The target was the ribonuclease P protein component.

Target sequence: MRRRADFLALRQAQGCSTKSFLAVKRPRNDDDSTIRFGFTVTKKIGKAVRRNRIRRRLREAARAVGPGHGEPGCDYVLIARAAAADRGWSALLDDLRRALLSLARNPK

Starting nanobody, numbered sequentially along the chain: QWQLVESGGGLVQAGGSLRLSCTASGRIPNLVAEGWYRQTAGNEREWVAYIYSDGSTEYADSVKGRFTISRDNAKNTVYLQMNSLKPEDTAVYYCAAVTEASSTENRLTLKISWGQGTPVTVSS

Modelled complex:
């Protein structure tokens, strides 16, 4: 529990927060050109059906936005907020575009 | 194994036009998008445009309204029509294909494969 709280605080400090999620970028520094996305939806957000809806929406947003805005060789983690379930689709895509752009400017 | 081959680069005056082509030598499995990046010396590759497998398109703000991406599926070829070219468009242009390497409820992995590049120079 202590390490989880400290871990989340550290990740928040090195990420980009939007209305729908916290995005964290982790460059891999390898020769692999893949772009990887992980989706974290905690039980605190709601019941399984709602969590599955959020995962699907985030995954589809990453599929739509990732090719143009994701960096090859990087891992991204999207830590969902409750708003992700009902955020308008265009707004969710916009959240992700802005988050990925912000993370590109802050490579540290 | 499929490959991406670009052509159509060259020297053109500002205000002019060029059409780049990118031909795939075979079927690309699990294709999500095809498109173009560009790179100037000493800088990271910059995304320019994508055409997605459903036919929808997306452009970087710097080229929107001037560049048009299209696809001829019969020829396995993607085109980038570049109009109203500016000296700032000078770069090596790389064709790119984005494929879905894996997908689960909790993860998505995209892979980008590039061609060898075709240089474009826009003189003032």
């Amino acid at each position: 529990m202590r390490r989880r709280a400290d871990f989340l605080a550290l990740r928040q400090a090195q990420g980009c927060s939007t209305k729908s999620f916290l995005a964290v970028k982790r460059p891999r520094n390898d020769d692999d050109s893949t772009i990887r996305f992980g989706f974290t939806v905690t039980k605190k957000i709601g019941k399984a059906v709602r969590r599955n809806r959020i995962r699907r929406r985030l995954r589809e947003a990453a599929r739509a936005v990732g090719p143009g805005h994701g960096e090859p060789g990087c891992d991204y983690v999207l830590i969902a907020r409750a708003a992700a379930a009902d955020r308008g689709w265009s707004a969710l895509l916009d959240d992700l575009r802005r988050a990925l752009l912000s993370l590109a400017r802050n490579p540290k | 194994q499929w490959q991406l081959v670009e052509s159509g680069g060259g020297l053109v005056q500002a205000g002019g036009s060029l059409r780049l082509s990118c031909t795939a030598s075979g079927r690309i499995p699990n294709l999500v998008a095809e498109g173009w990046y560009r790179q100037t010396a000493g800088n990271e590759r910059e995304w320019v445009a994508y055409i997605y497998s459903d036919g929808s398109t997306e452009y970087a703000d710097s080229v929107k309204g001037r560049f048009t991406i299209s696809r001829d599926n019969a020829k396995n070829t993607v085109y980038l029509q570049m109009n109203s070219l500016k000296p700032e468009d000078t770069a090596v242009y790389y064709c790119a294909a984005v494929t879905e390497a894996s997908s689960t409820e909790n993860r998505l992995t995209l892979k980008i494969s590039w061609g060898q590049g075709t240089p474009v120079t826009v003189s003032s």

Every structure and outcome described here was a computer prediction of the interface, and none was measured in a laboratory.

## Candidate 1: L110I and I112M

L110I and I112M, both in the binder's CDR3 loop, brought a large predicted impairment. I110 kept the backbone hydrogen bond to target I35 and still lay against G66 and P67, adding F37. M112, however, lost the isoleucine's backbone bond to target S33 and its close fit against I35 and P72. That made position 112 the likelier cause, although the swaps were not separated. The starting sequence remained the working design.

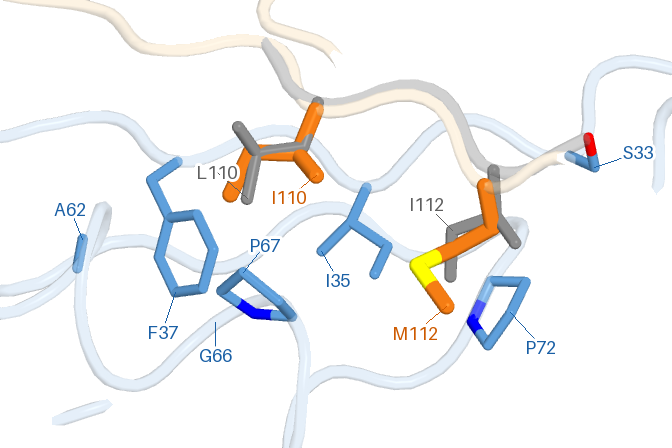
L110I and I112M, with old side chains in gray, new ones in orange, and target residues including I35, F37, P67 and P72 in blue. Here and below, any dashes link polar atoms that lie close in one sampled model; some don't hold up in repeat predictions, and the text doesn't count them.

## Candidate 2: V98K and N106V

With V98K and N106V in CDR3, the binder was predicted to hold the target more loosely. V106 preserved the backbone pairing with target F39 but gave up the asparagine's hydrogen bond to R55. K98 reached the backbone of target P67 and G70, while binder Y50 lost its own bond to P67. Either the missing R55 contact or a charge in a largely nonpolar spot may have been costly. Neither swap was kept.

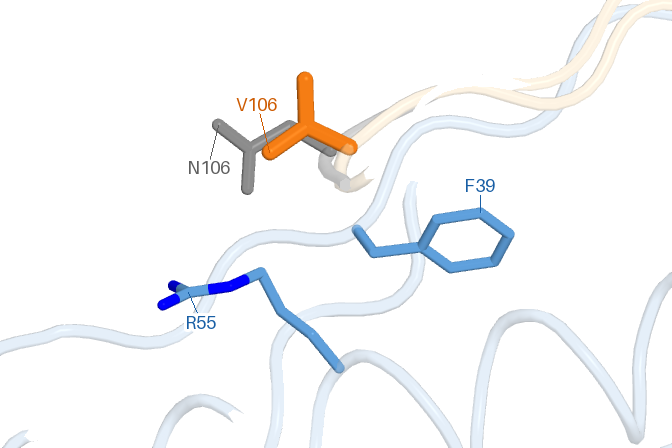
N106V beside target F39 and R55.

## Candidate 3: Y50F and E105D

Applied to the working design, Y50F in CDR2 and E105D in CDR3 were predicted to be neutral, and were set aside. Removing the tyrosine hydroxyl removed a hydrogen bond to the backbone of target P67, but the ring still rested on P67 and G68. D105 bonded to target R59 through its backbone, as glutamate had. The hydroxyl at position 50 therefore appeared dispensable.

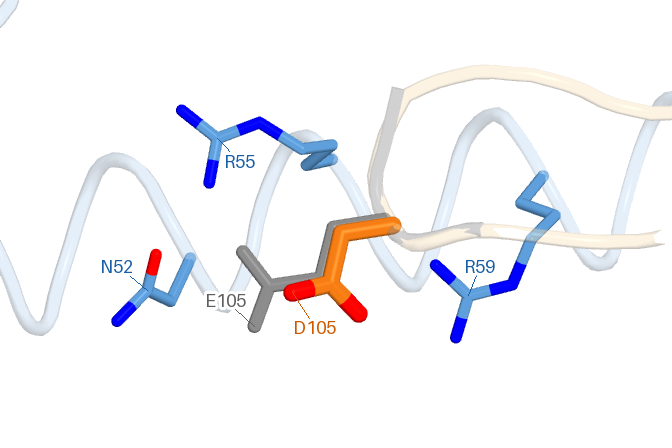
E105D near target N52, R55 and R59.

## Candidate 4: R107G and T109I

For the CDR3 variant with R107G and T109I, modelled binding stayed about the same, so the working design stood. Binder R107 had only skimmed target F37, F39 and R59, which may explain why its side chain could be removed. I109 lay against target T34 and R36 much as the similarly branched threonine had.

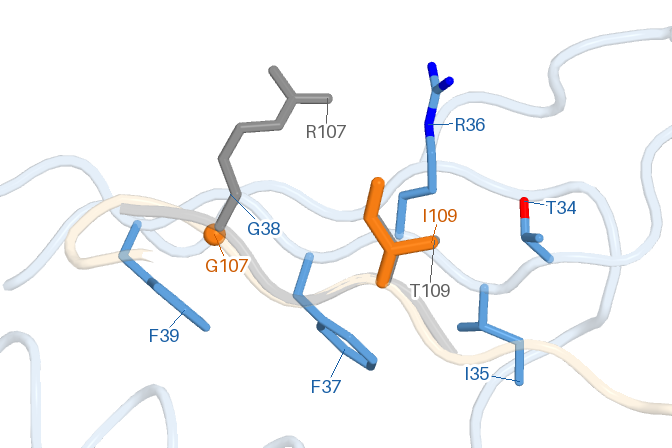
R107G and T109I along target residues T34 to F39.

## Candidate 5: T109Y

The computed effect of T109Y alone was favorable for binding. Tyrosine met the same target residues as threonine, T34 and R36, but its broad ring may have covered the arginine better. Elsewhere, binder Y37 gained contact with target P72 and binder W114 bonded to target S33, while some other contacts lapsed, so the benefit may have included a shift in overall fit. T109Y entered the working design.

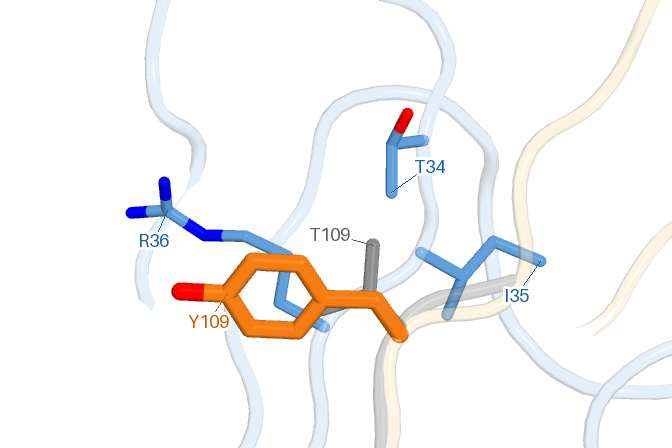
T109Y beside target T34, I35 and R36.

## Candidate 6: K111Q

K111Q in CDR3 was a predicted wash and was not retained. Lysine and glutamine each made only glancing contact with target T34. With so little interaction to gain or lose, the charge at this position seemed to matter little.

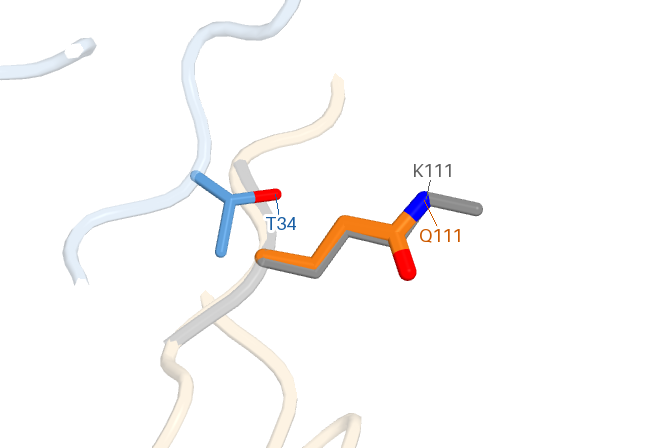
K111Q next to target T34.

## Candidate 7: R107K and L110T

Once R107K and L110T were introduced, the binder was expected to bind far more loosely. Position 107 remained at the margin of the interface. T110 kept the backbone bond to target I35 but lost leucine's contacts with F37, G66 and P67. A short, polar side chain probably could not fill that nonpolar hollow, and backbone pairing alone did not seem to suffice. The pair was discarded.

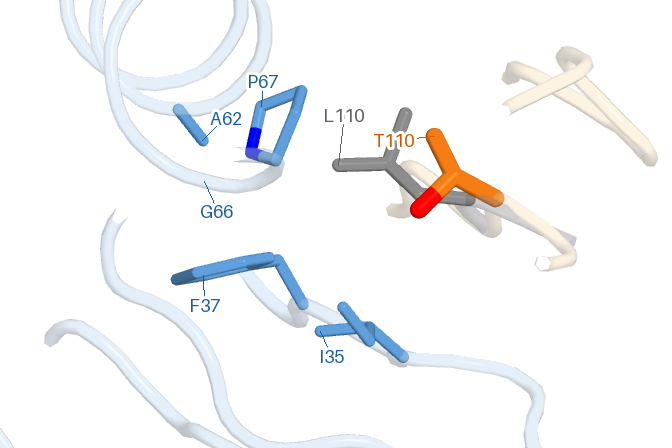
L110T among target I35, F37, A62, G66 and P67.

## Candidate 8: V32L and N106F

Together, V32L in CDR1 and N106F in CDR3 left predicted binding about level, and neither was adopted. L32 added contact with target P67 to the existing one with R63. F106 lost the hydrogen bond to target R55 but leaned against that arginine instead, still pairing with the F39 backbone. An aromatic contact may thus have stood in for a polar one.

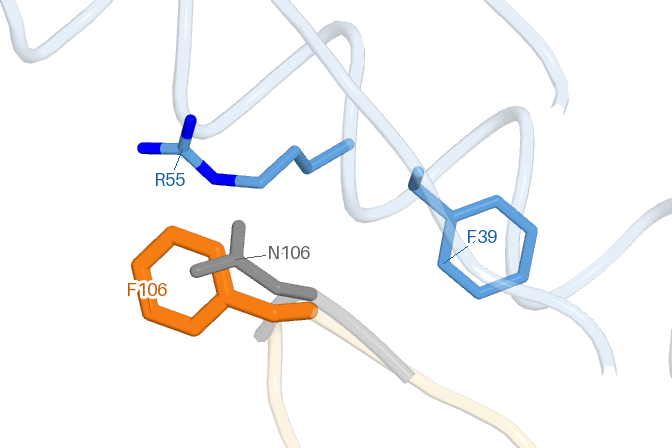
N106F with target F39 and R55.

## Candidate 9: N106Q and I112M

For the variant with N106Q and I112M, predicted binding deteriorated. Glutamine carried the same amide as asparagine on a longer arm, yet made no bond to target R55. Methionine again loosened the hold on target S33, I35 and P72. Both swaps looked conservative, but both lost contacts that probably depended on shape, and the cost could not be divided between them. Both were dropped.

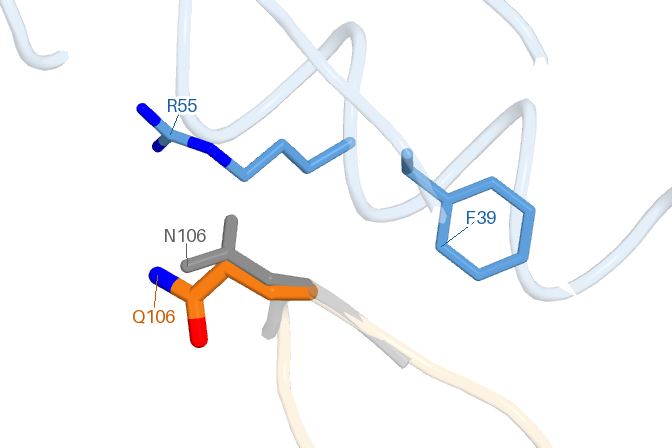
N106Q near target F39 and R55.

## Candidate 10: L108D

The modelled effect of L108D in CDR3 was strongly unfavorable. Leucine had nestled among target F39, A62 and R63. Aspartate retained the backbone bond to target F37 and touched F39 and R59, but no longer reached A62 or R63. Despite the nearby arginines it formed no salt bridge, suggesting that a charge had been buried without compensation in a site suited to hydrocarbon. Leucine stayed.

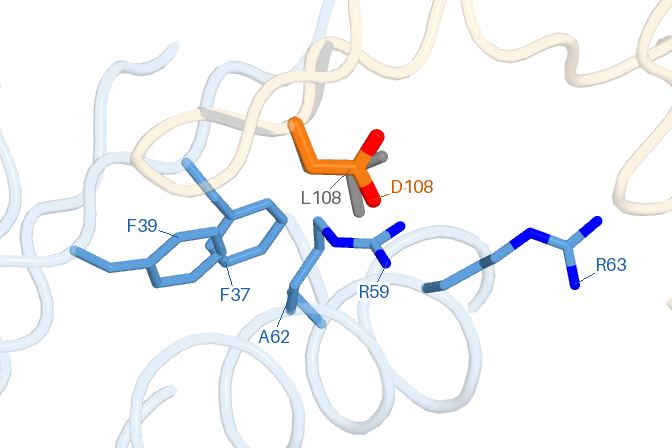
L108D among target F37, F39, R59, A62 and R63.

## Candidate 11: I112S

I112S produced a large predicted impairment and was rejected. Serine merely grazed target S33, losing both the backbone bond there and the nonpolar contacts with I35 and P72. Binder Y37, L110 and W114 also lost contacts. Because this swap came alone, it showed that position 112 mattered, probably because isoleucine anchored this end of the loop.

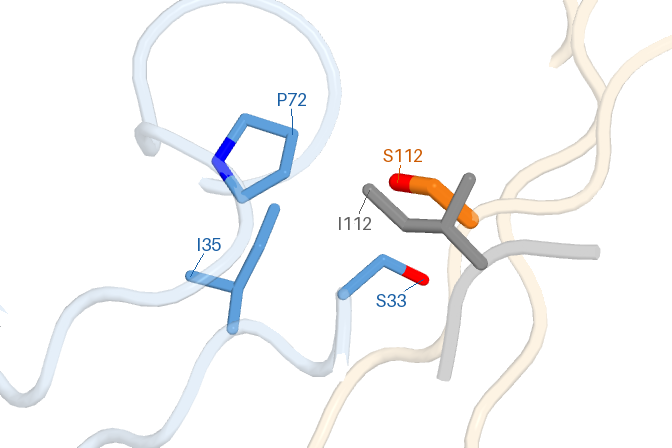
I112S beside target S33, I35 and P72.

## Candidate 12: I112H

With I112H in place, the binder was computed to bind more loosely. Histidine lay against target P67 and hydrogen-bonded to its backbone, abandoning S33, I35 and P72. These replacement contacts may explain why the penalty was smaller than for serine, although a flat, polar ring seemed a poor substitute for a branched hydrocarbon. The working design kept isoleucine.

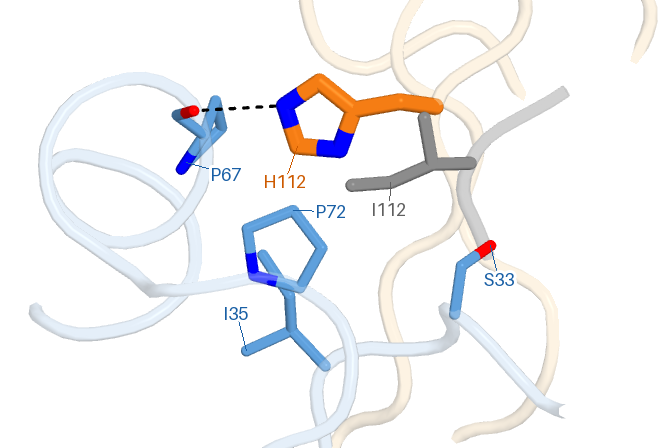
I112H with target S33, I35, P67 and P72.

## Candidate 13: A33L and Y109L

Applied to the working design, A33L in CDR1 and Y109L in CDR3 strongly disfavored predicted binding. L109 still met target T34 and R36, and L33 still met target P67, but binder Y50 and Y52 both lost contact with that proline. The larger residue at binder position 33 may have crowded them away, though losing the ring at 109 could also have contributed. Neither swap was carried forward.

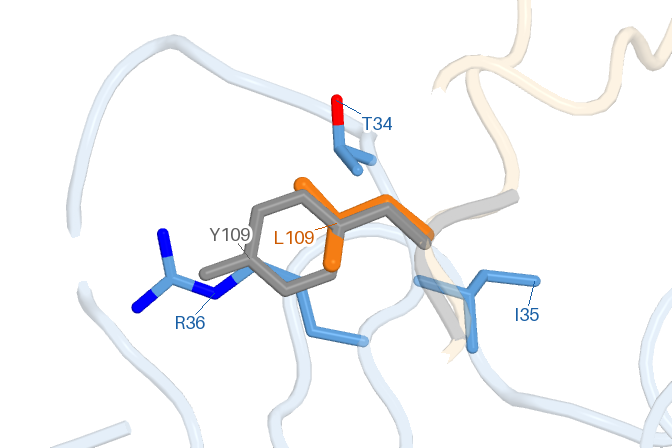
Y109L beside target T34, I35 and R36.

## Candidate 14: T104Y and Y109R

For the CDR3 variant with T104Y and Y109R, binding was expected to persist largely unchanged. R109 stayed against target R36, bringing like charges close together. Meanwhile Y104 formed a backbone bond to target R59, which also gained bonds from binder S102 and R107 and a salt bridge from binder E100. These gains may have offset the repulsion. The pair was not adopted.

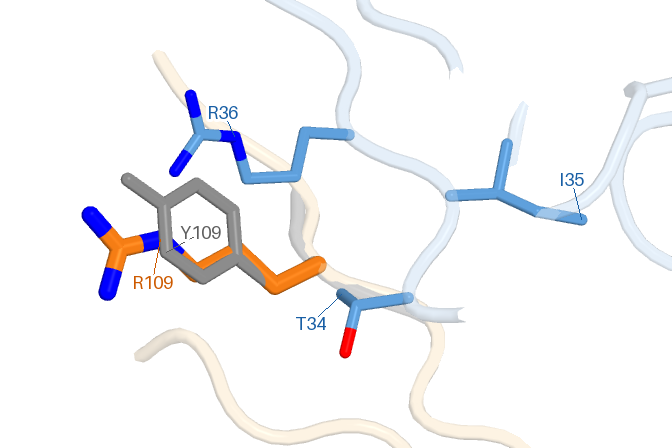
Y109R near target T34, I35 and R36.

## Candidate 15: E58Y and E105T

The predicted effect of E58Y in CDR2 with E105T in CDR3 was unfavorable. Y58 exchanged a hydrogen bond to target H69 for one to R97 and lay against both. T105 lost glutamate's contact with target R55 and made a backbone bond to R59. The local contacts did not clearly explain the decline, though removing negative charges beside an arginine-rich surface may have hurt. Both glutamates stayed.

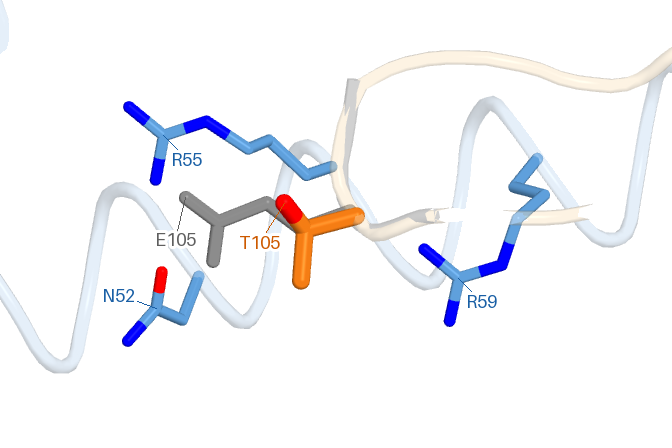
E105T beside target N52, R55 and R59.

## Candidate 16: Y52F and S56R

Y52F and S56R, both in CDR2, gave a predicted improvement. F52 lost the hydrogen bond to the backbone of target A64 but rested against A64 and P67. R56, replacing a serine with no consistent contact, supplied a bond to that same backbone, despite lying near the positive charge of target R97. The swaps may have been complementary, so neither could be credited alone. Both joined the working design.

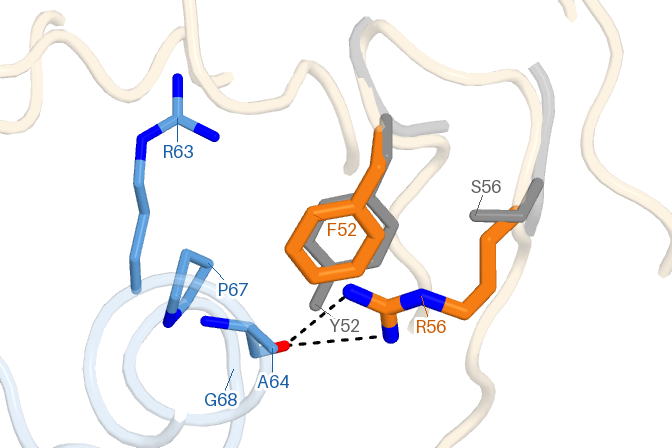
Y52F and S56R facing target R63, A64, P67 and G68.

## Candidate 17: Y50I and R107K

Added to the working design, Y50I and R107K favored modelled binding, and both were kept. I50 covered target P67 and G68 as tyrosine had, while K107, like arginine, only brushed target F37, G38, F39 and R59. The unchanged contacts did not explain the gain. A compact aliphatic side chain may have fitted the proline better, but neither swap was tested alone.

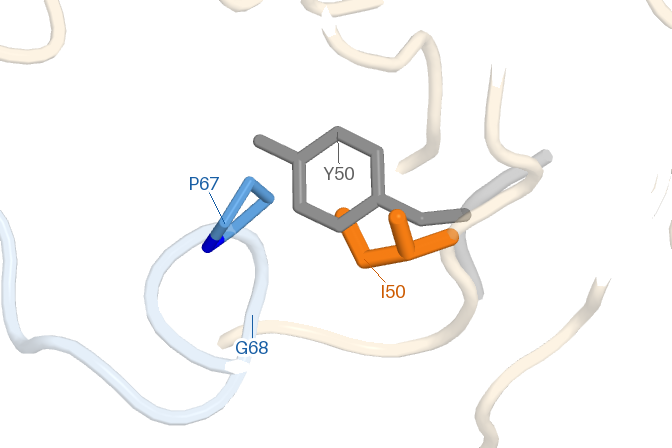
Y50I against target P67 and G68.

## Candidate 18: E100Q and K107W

For the CDR3 variant with E100Q and K107W, predicted binding remained much as before. Q100 replaced the salt bridge to target R63 with a hydrogen bond, and W107 settled against target G38. Either both changes mattered little or a loss balanced a gain. The working design was left as it was.

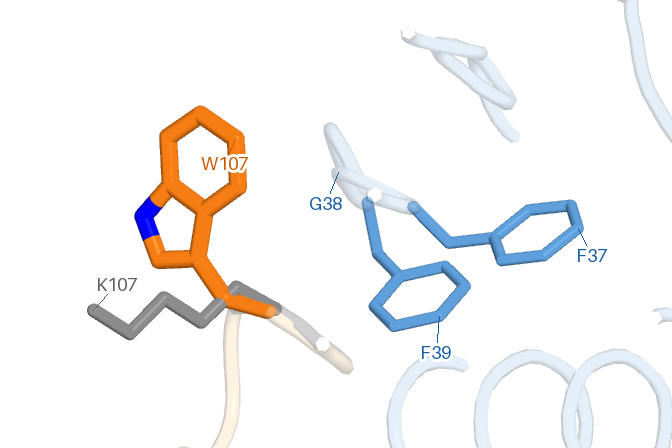
K107W beside target F37, G38 and F39.

## The final design

The best design was candidate 17, which carried Y50I, Y52F, S56R, R107K and T109Y. It was predicted to bind far better than the starting nanobody, and its interface was modelled with confidence.

Final sequence: QWQLVESGGGLVQAGGSLRLSCTASGRIPNLVAEGWYRQTAGNEREWVAIIFSDGRTEYADSVKGRFTISRDNAKNTVYLQMNSLKPEDTAVYYCAAVTEASSTENKLYLKISWGQGTPVTVSS

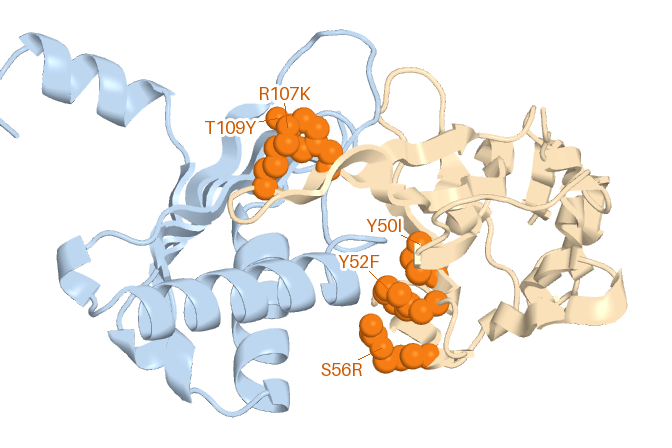
The final complex, with the target in pale blue, the binder in pale orange and side chains that differ from the start as orange spheres.

The predictions favored a binder whose CDR3 paired backbone to backbone with the target strand, joining binder N106, L108 and L110 to target F39, F37 and I35. Aliphatic side chains appeared to secure this arrangement: leucine at 108 against target F39, A62 and R63, leucine at 110 against target F37, G66 and P67, and isoleucine at 112 against target I35 and P72. Every candidate that altered one of these three fared worse, and small polar or acidic replacements accompanied large losses. Even the hydrophobic alternatives, tried only in pairs, did poorly.

Tyrosine was preferred to threonine at binder position 109, beside target R36, and position 106 seemed to need a side chain able to engage target R55. Binder positions 107 and 111 tolerated change.

Around target P67, the predictions favored nonpolar side chains at binder positions 50 and 52, together with an arginine at 56 that reached the backbone of target A64. More tentatively, since the evidence came from paired swaps, they favored keeping binder A33 small and argued against removing the charges of binder E58 and E105 together.